Interviewer: What surface does this minibinder cover?

Designer: A mostly helical face of a bacterial STAS domain-containing protein, with exposed hydrophobic side chains, a group of glutamates and a neighbouring loop. All structures and binding outcomes here are computed predictions, not measurements.

Interviewer: The target sequence is: MPDFNISVREQNGVVIIDTDGYLNNVGGEIIASECYSQVDKGKKDFILNLEKSPVVNSIGVSIIIEIIEKLQDVNGSLSYFNLAPIVDKTFSIMGLTKYSTIYTNEAEALKNLTG

The 77-residue starting binder is: SDEERQRLLFRMFRLLRTLSRILEAQGRPLGPADEVEIPDPEGLGEQLLAVLAKLAARSGDPEAIAEFASIREAHAQ

Co-folded model of the target and the binder:
């Protein structure tokens, strides 16, 4: 089994998920499960730190889209930082950036989400 | 247009997620051969269509098969 690990932090009501591993079906499901669990607890604003997840596949992307749409249902948001160039390009070309936000780093993301 | 292409890609990814869930419930979860690496975003639509055709047929799910047929028609235009 390929390892996919997350760590979950919270800052001023915003949930930060640090990922480590391949953003495929396994990785995407772990992220989604954590997001939906946090939504059940009343959270709605999420940031993914993708520094250690520089590769994605189609199933991983499909799950990211599902998360975006679920968060819209609760007037929440999905954002990202530390994207590898290929991931950034993929999200941009697909138009994911119309429904989510890419930040340069964690400080920028938090400033915009908690200000 | 870019807007139409992006909407069609979203339909493809939504169907992919739906099929993944249907097949998992049937005891037939996706394997590595069903996953598309994203090294070339320009060819992504064609790659997704090929995978979706196989998964829709494998699922036997009438709604998934119909949605795939609709996506394929839209892509051909």
């Amino acid at each position: 089994m390929p390892d996919f690990n997350i760590s979950v932090r919270e800052q001023n009501g915003v949930v930060i998920i640090d990922t480590d591993g391949y953003l495929n079906n396994v990785g995407g499901e772990i992220i989604a499960s954590e997001c939906y669990s946090q939504v059940d607890k009343g959270k709605k604003d999420f940031i993914l730190n993708l520094e250690k997840s520089p590769v994605v596949n189609s199933i991983g992307v499909s799950i990211i889209i599902e998360i975006i749409e679920k968060l819209q249902d609760v007037n929440g948001s999905l954002s990202y930082f530390n994207l590898a160039p290929i991931v950034d390009k993929t999200f941009s070309i697909m138009g994911l950036t119309k429904y989510s936000t890419i930040y340069t780093n964690e400080a920028e993301a938090l400033k915009n989400l908690t200000g | 247009s870019d807007e139409e292409r992006q909407r069609l890609l979203f339909r493809m990814f939504r169907l992919l997620r739906t099929l993944s869930r249907i097949l998992e419930a049937q005891g037939r979860p996706l394997g590595p051969a069903d996953e598309v690496e994203i090294p070339d975003p320009e060819g992504l639509g064609e790659q997704l269509l090929a995978v979706l055709a196989k998964l829709a047929a494998r699922s036997g799910d009438p709604e998934a098969i119909a949605e795939f047929a609709s996506i394929r028609e839209a892509h051909a235009q």

Each variant makes swaps in the best binder so far, the parent. What does I38S do?

Designer: I38, in the binder's loop, rests against target V56, N57, V61 and T90. The variant ranks about the same, so the parent stays. Serine gives up that packing but makes a backbone hydrogen bond with target V56, which may compensate.

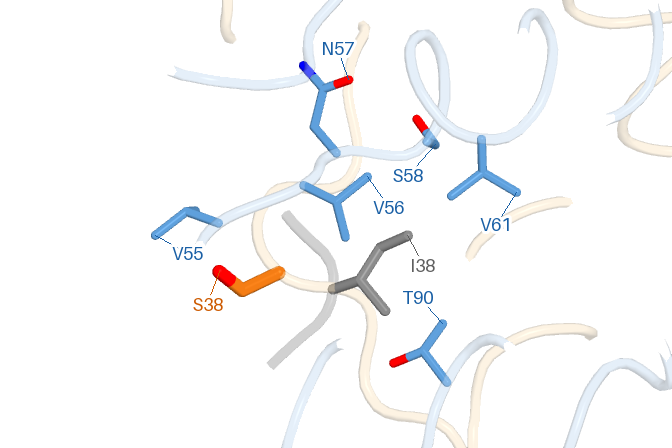
I38S near target V56, N57, V61 and T90, with the old side chain gray, the new one orange and target residues blue. In every panel, a dashed line is a polar contact in that particular model; the description keeps to bonds found in a majority of the models.

Interviewer: And Q6Y with L16Q, in the first helix?

Designer: Q6 hydrogen-bonds to target K98 and the I93 backbone and touches M94 and G95, while L16 lies against target S58 and I59. The pair is predicted to bind worse. Y6 touches the same residues without either hydrogen bond, and Q16 gains one to S58. The lost bonds may be the cost, but neither swap is isolated.

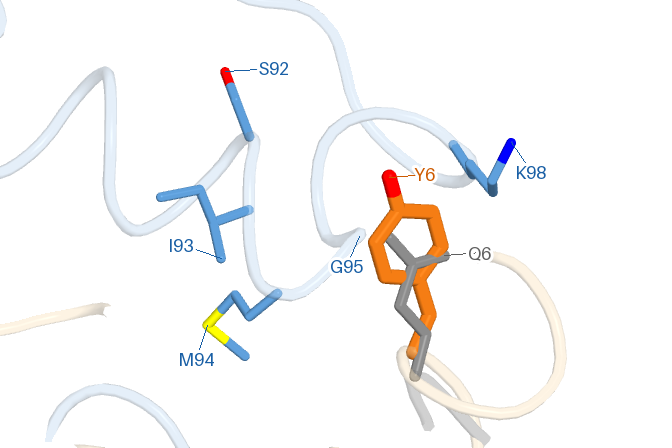
Q6Y beside target I93, M94, G95 and K98.

Interviewer: What about F10I?

Designer: F10, on the same helix, contacts target I65, G95, L96 and Y99. The modelled interface improves, and this becomes the parent. I10 touches only I65, so the contacts don't explain the gain. Perhaps a compact hydrophobic side chain fits more comfortably than the ring.

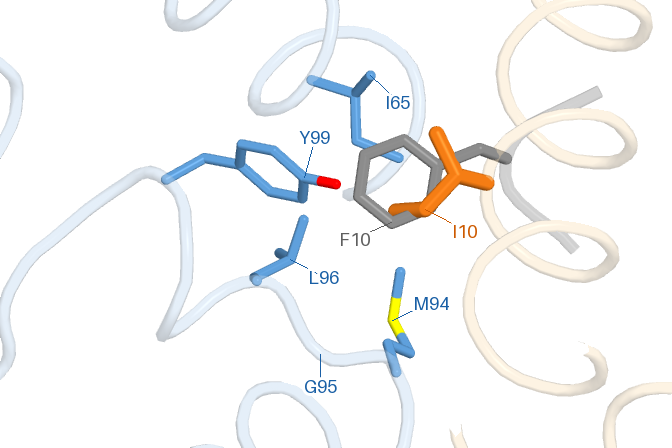
F10I with target I65, G95, L96 and Y99.

Interviewer: How does R17H with E37W fare?

Designer: Helix residue R17 forms salt bridges with target E29 and E66 and touches I63. Loop residue E37 leans on target V55. Predicted affinity is lower. H17 hydrogen-bonds to E66 but loses both bridges. W37 adds contact with target Y22, while binder I38 loses a backbone bond to target V56. A short, mostly neutral histidine probably suits the glutamates poorly, though the loop may share the blame.

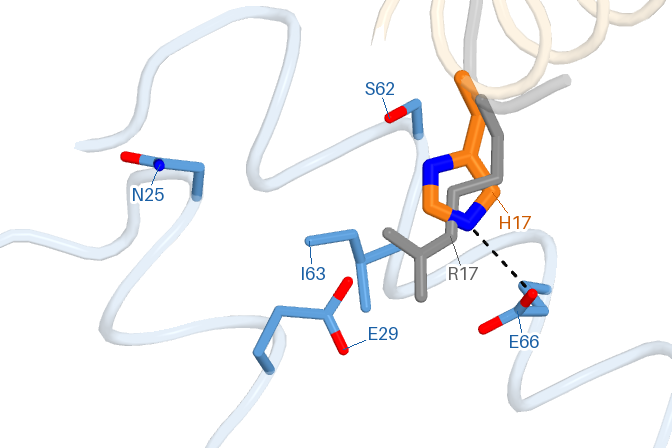
R17H among target E29, S62, I63 and E66.

Interviewer: And E37T alone?

Designer: It replaces the glutamate lying against target V55. The ranking is essentially unchanged, and the swap isn't kept. T37 only grazes target Y22, V56 and N57, and binder L44 loses contact with target M94, suggesting that neither former contact is crucial.

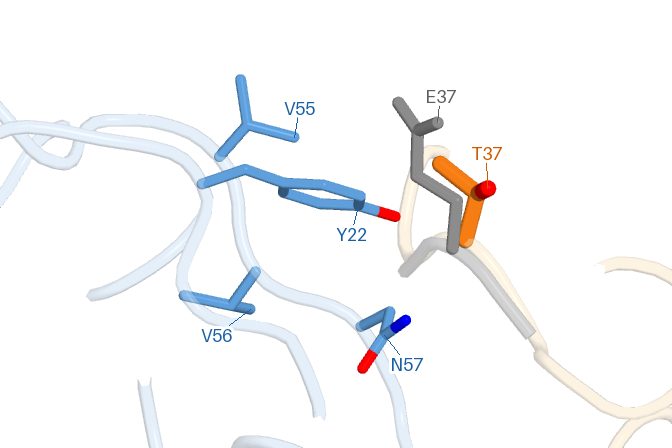
E37T near target Y22, V55, V56 and N57.

Interviewer: What happens with I10A?

Designer: The parent's I10 sits against target I65. This variant is predicted to bind far worse. Alanine makes no lasting contact with the target, so the position probably needs enough hydrophobic bulk to reach I65.

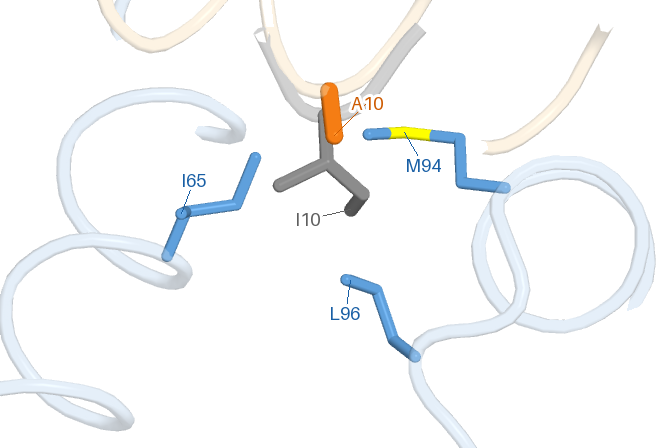
I10A opposite target I65, M94 and L96.

Interviewer: And I10K?

Designer: Again we start from isoleucine touching target I65. The modelled interaction gets weaker, though less drastically than with alanine, and I10 stays. Lysine still reaches I65. Its carbon chain may partly stand in for isoleucine, while its charge likely sits poorly by this hydrophobic patch.

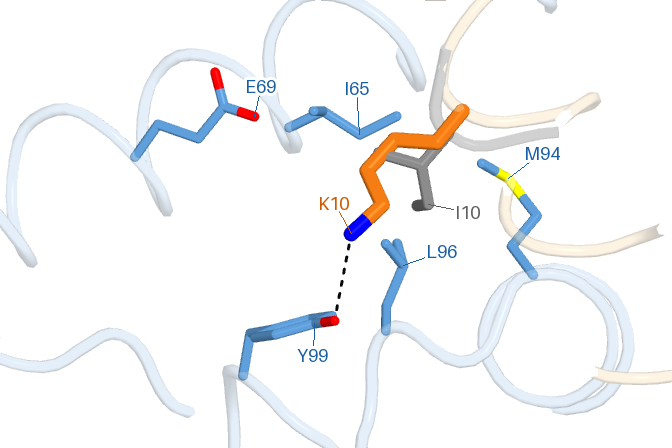
I10K with target I65, E69, M94, L96 and Y99.

Interviewer: What about F13V with L16Y?

Designer: F13 extends from the first helix onto target S58, V61, S62, I65 and M94, and L16 meets target S58 and I59. The variant ranks far lower. V13 retains only S62 and M94, while Y16 keeps leucine's partners. Binder Q6 also loses its bond to target I93. Removing the ring probably leaves a gap in the middle of the interface, and tyrosine may add crowding.

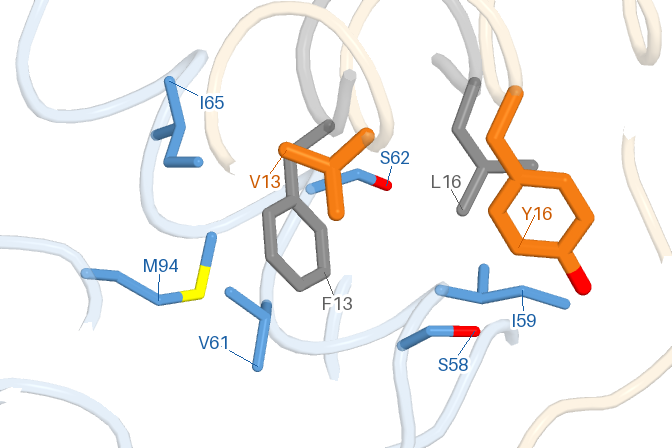
F13V and L16Y against target S58, I59, V61, S62, I65 and M94.

Interviewer: And F13V with L16H?

Designer: The same ring, spanning target S58, V61, S62, I65 and M94, is replaced along with the leucine on S58 and I59. Predicted affinity is lower than the parent's, so neither swap is kept. V13 again misses V61 and I65, while H16 hydrogen-bonds to S58 and touches I59. The drop is smaller than before, so alongside V13, histidine appears to suit position 16 better than tyrosine.

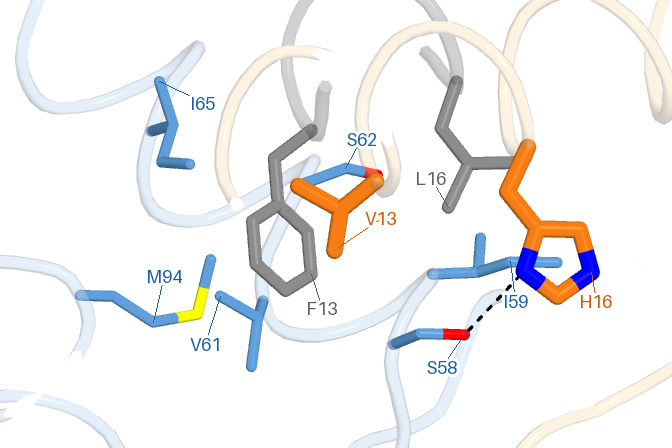
F13V and L16H against target S58, I59, V61, S62, I65 and M94.

Interviewer: What do R17L and R21P do together?

Designer: Both helix arginines form salt bridges with target E66, and R17 also pairs with target E29. The modelled interface deteriorates sharply. L17 touches target S62 and E66, P21 has no stable contact, and those bridges vanish. Lost charge pairing is a likely cause, and proline may also distort the helix.

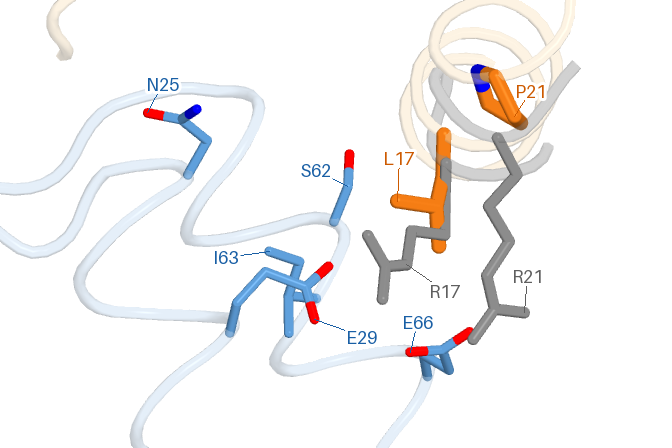
R17L and R21P near target E29, S62, I63 and E66.

Interviewer: How about S20E with V36L?

Designer: S20, in the first helix, has no consistent partner. Loop residue V36 hydrogen-bonds through its backbone to target S58. The variant is predicted to bind better and becomes the parent. L36 preserves those bonds, and E20 reaches target I59, despite approaching the like charge of target E29. The added packing may help, but the credit can't be divided between the swaps.

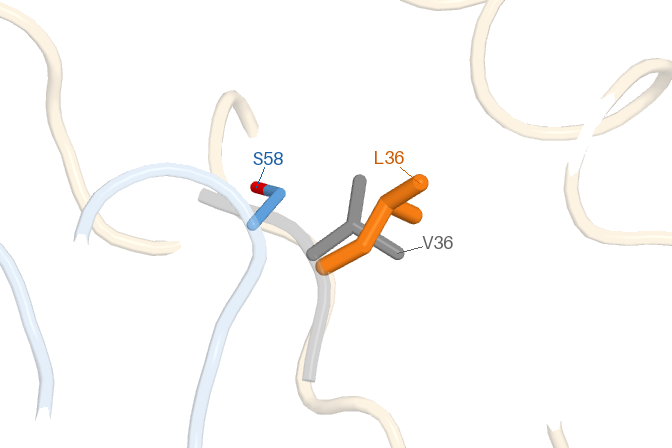
V36L beside target S58.

Interviewer: And L16H with P39T?

Designer: L16 contacts target S58 and I59, and loop residue P39 just brushes target I86. Predicted affinity is much higher, and both swaps carry forward. H16 keeps the I59 contact and hydrogen-bonds to S58, this time with binder F13 in place. T39 still only brushes I86, and binder P41 loses contact with target T90 and I93. Histidine plausibly suits a spot that is part polar and part hydrophobic, but removing proline could also let the loop settle differently.

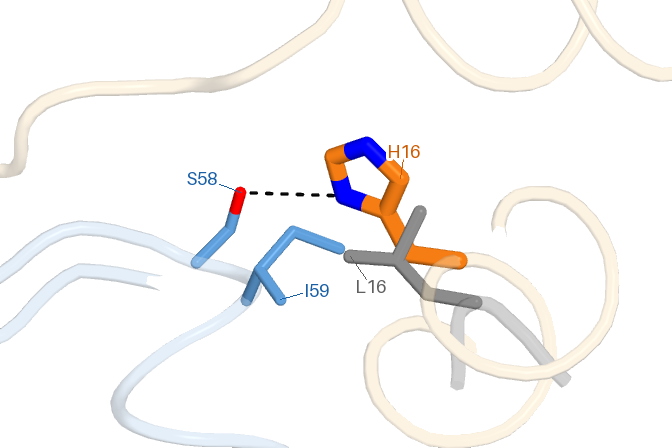
L16H with target S58 and I59.

Interviewer: What about R21K with E37M?

Designer: R21 pairs with target E66. In this parent, E37 hydrogen-bonds to target Y22 and lies against it and V55. Predicted binding holds level, and the parent stays. K21 keeps the salt bridge, and M37 keeps the packing without the hydrogen bond. Either positive side chain seems to serve at 21.

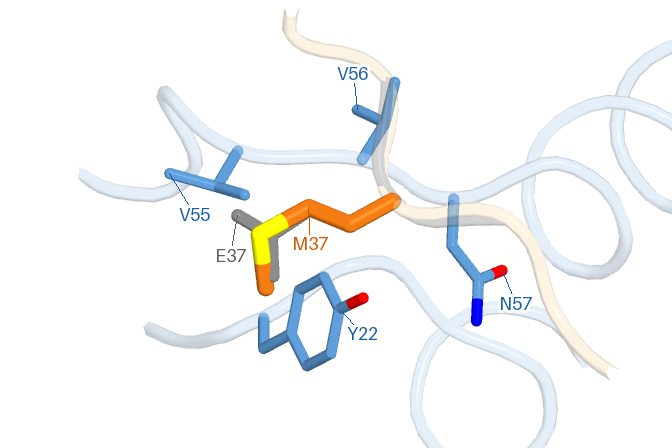
E37M near target Y22, V55, V56 and N57.

Interviewer: And R14F with R17H?

Designer: On the first helix, R14 forms a salt bridge with target E69, as R17 does with target E29 and E66. The modelled interaction gets much weaker. F14 lies against target I65, E66 and E69, and H17 hydrogen-bonds to target S62 and E66, but neither makes a salt bridge. Neutral contacts apparently can't replace charge pairing on this acidic patch, although each swap's share is unknown.

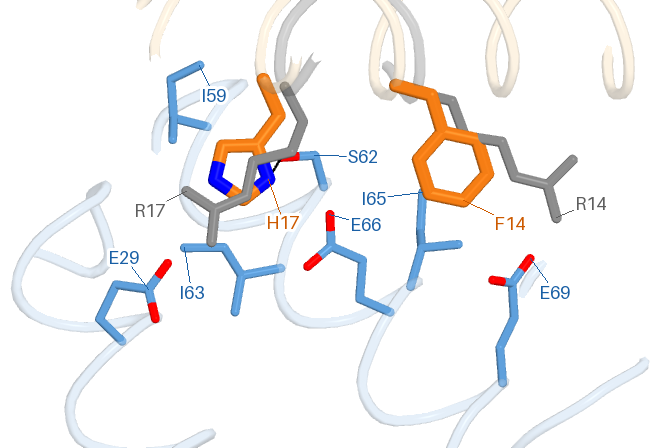
R14F and R17H among target E29, S62, I65, E66 and E69.

Interviewer: How does Q6H with H16S fare?

Designer: Q6 touches target M94 and G95 and hydrogen-bonds to K98. H16 bonds to target S58 and touches I59. The variant ranks about level and isn't adopted. H6 keeps glutamine's contacts and adds a bond to the target's I93 backbone, while S16 hardly reaches I59. A gain may offset a loss, or the H16 contacts may not be essential.

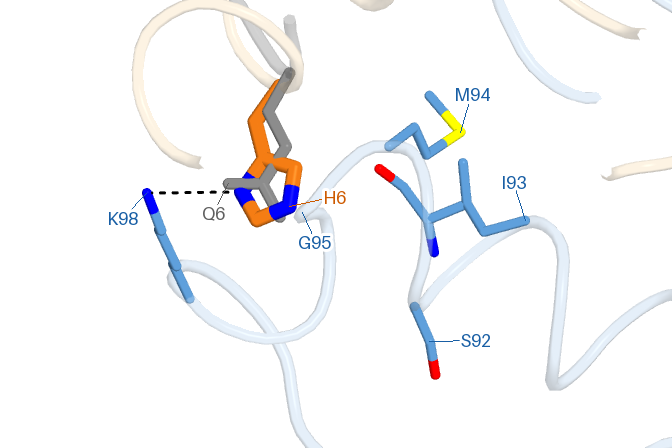
Q6H beside target I93, M94, G95 and K98.

Interviewer: What about H16L with L36S?

Designer: Both parent residues hydrogen-bond to target S58, L36 through its backbone, and H16 also touches target I59. The variant ranks lower. L16 contacts S58 and I59 without a hydrogen bond, and S36 only skims target Y22, N57 and S58. Losing the bonds to S58 from both helix and loop is a plausible cause. A larger hydrophobic residue at 36 may help position its own backbone.

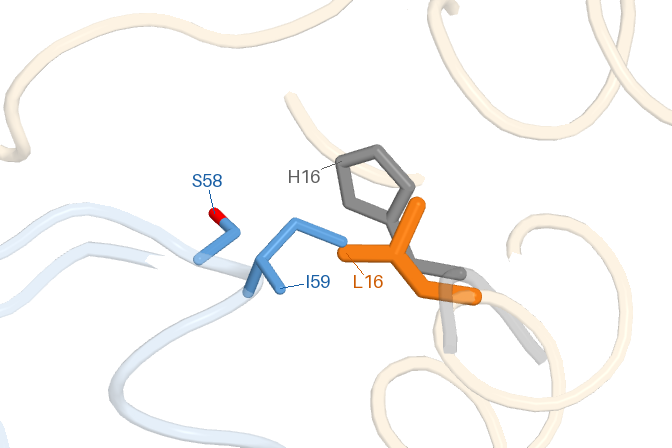
H16L with target S58 and I59.

Interviewer: Which design ranks highest overall?

Designer: The one carrying F10I, L16H, S20E, V36L and P39T. It is predicted to bind far better than the start, and its interface is modelled with confidence.

Its sequence is: SDEERQRLLIRMFRLHRTLERILEAQGRPLGPADELEITDPEGLGEQLLAVLAKLAARSGDPEAIAEFASIREAHAQ

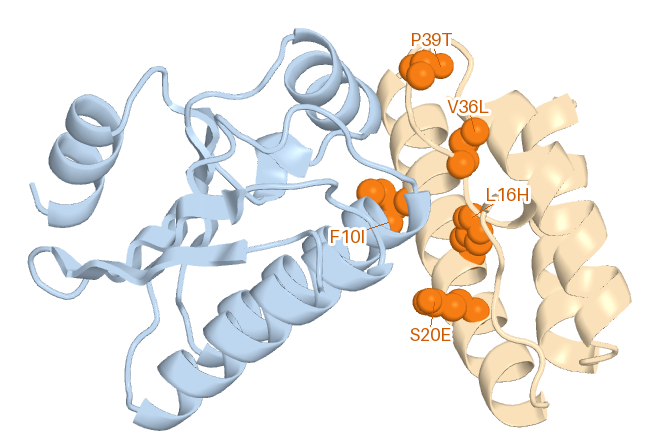
The final complex, with the target pale blue, the binder pale orange and side chains that differ from the start as orange spheres.

Interviewer: So what does this target want from a binder?

Designer: The predictions favor a helix with a hydrophobic centre and positive charges beside it. The clearest evidence is at binder position 10, where isoleucine outranks phenylalanine, lysine and alanine. Paired swaps point to phenylalanine at 13, across target V61, I65 and M94, and to arginines at 14 and 17 with arginine or lysine at 21, facing target E29, E66 and E69.

Around these, they favor a hydrogen-bonding glutamine or histidine at 6, near target K98, and a loop whose backbone holds target S58, with leucine or valine at 36. Histidine at 16 is favored together with threonine at 39, and glutamate at 20 together with leucine at 36. Binder positions 37 and 38 look more tolerant. The predictions argue against shrinking 10 or 13, putting a charge at 10, neutralizing the positive residues, placing proline in the helix or loosening the bonds to target S58.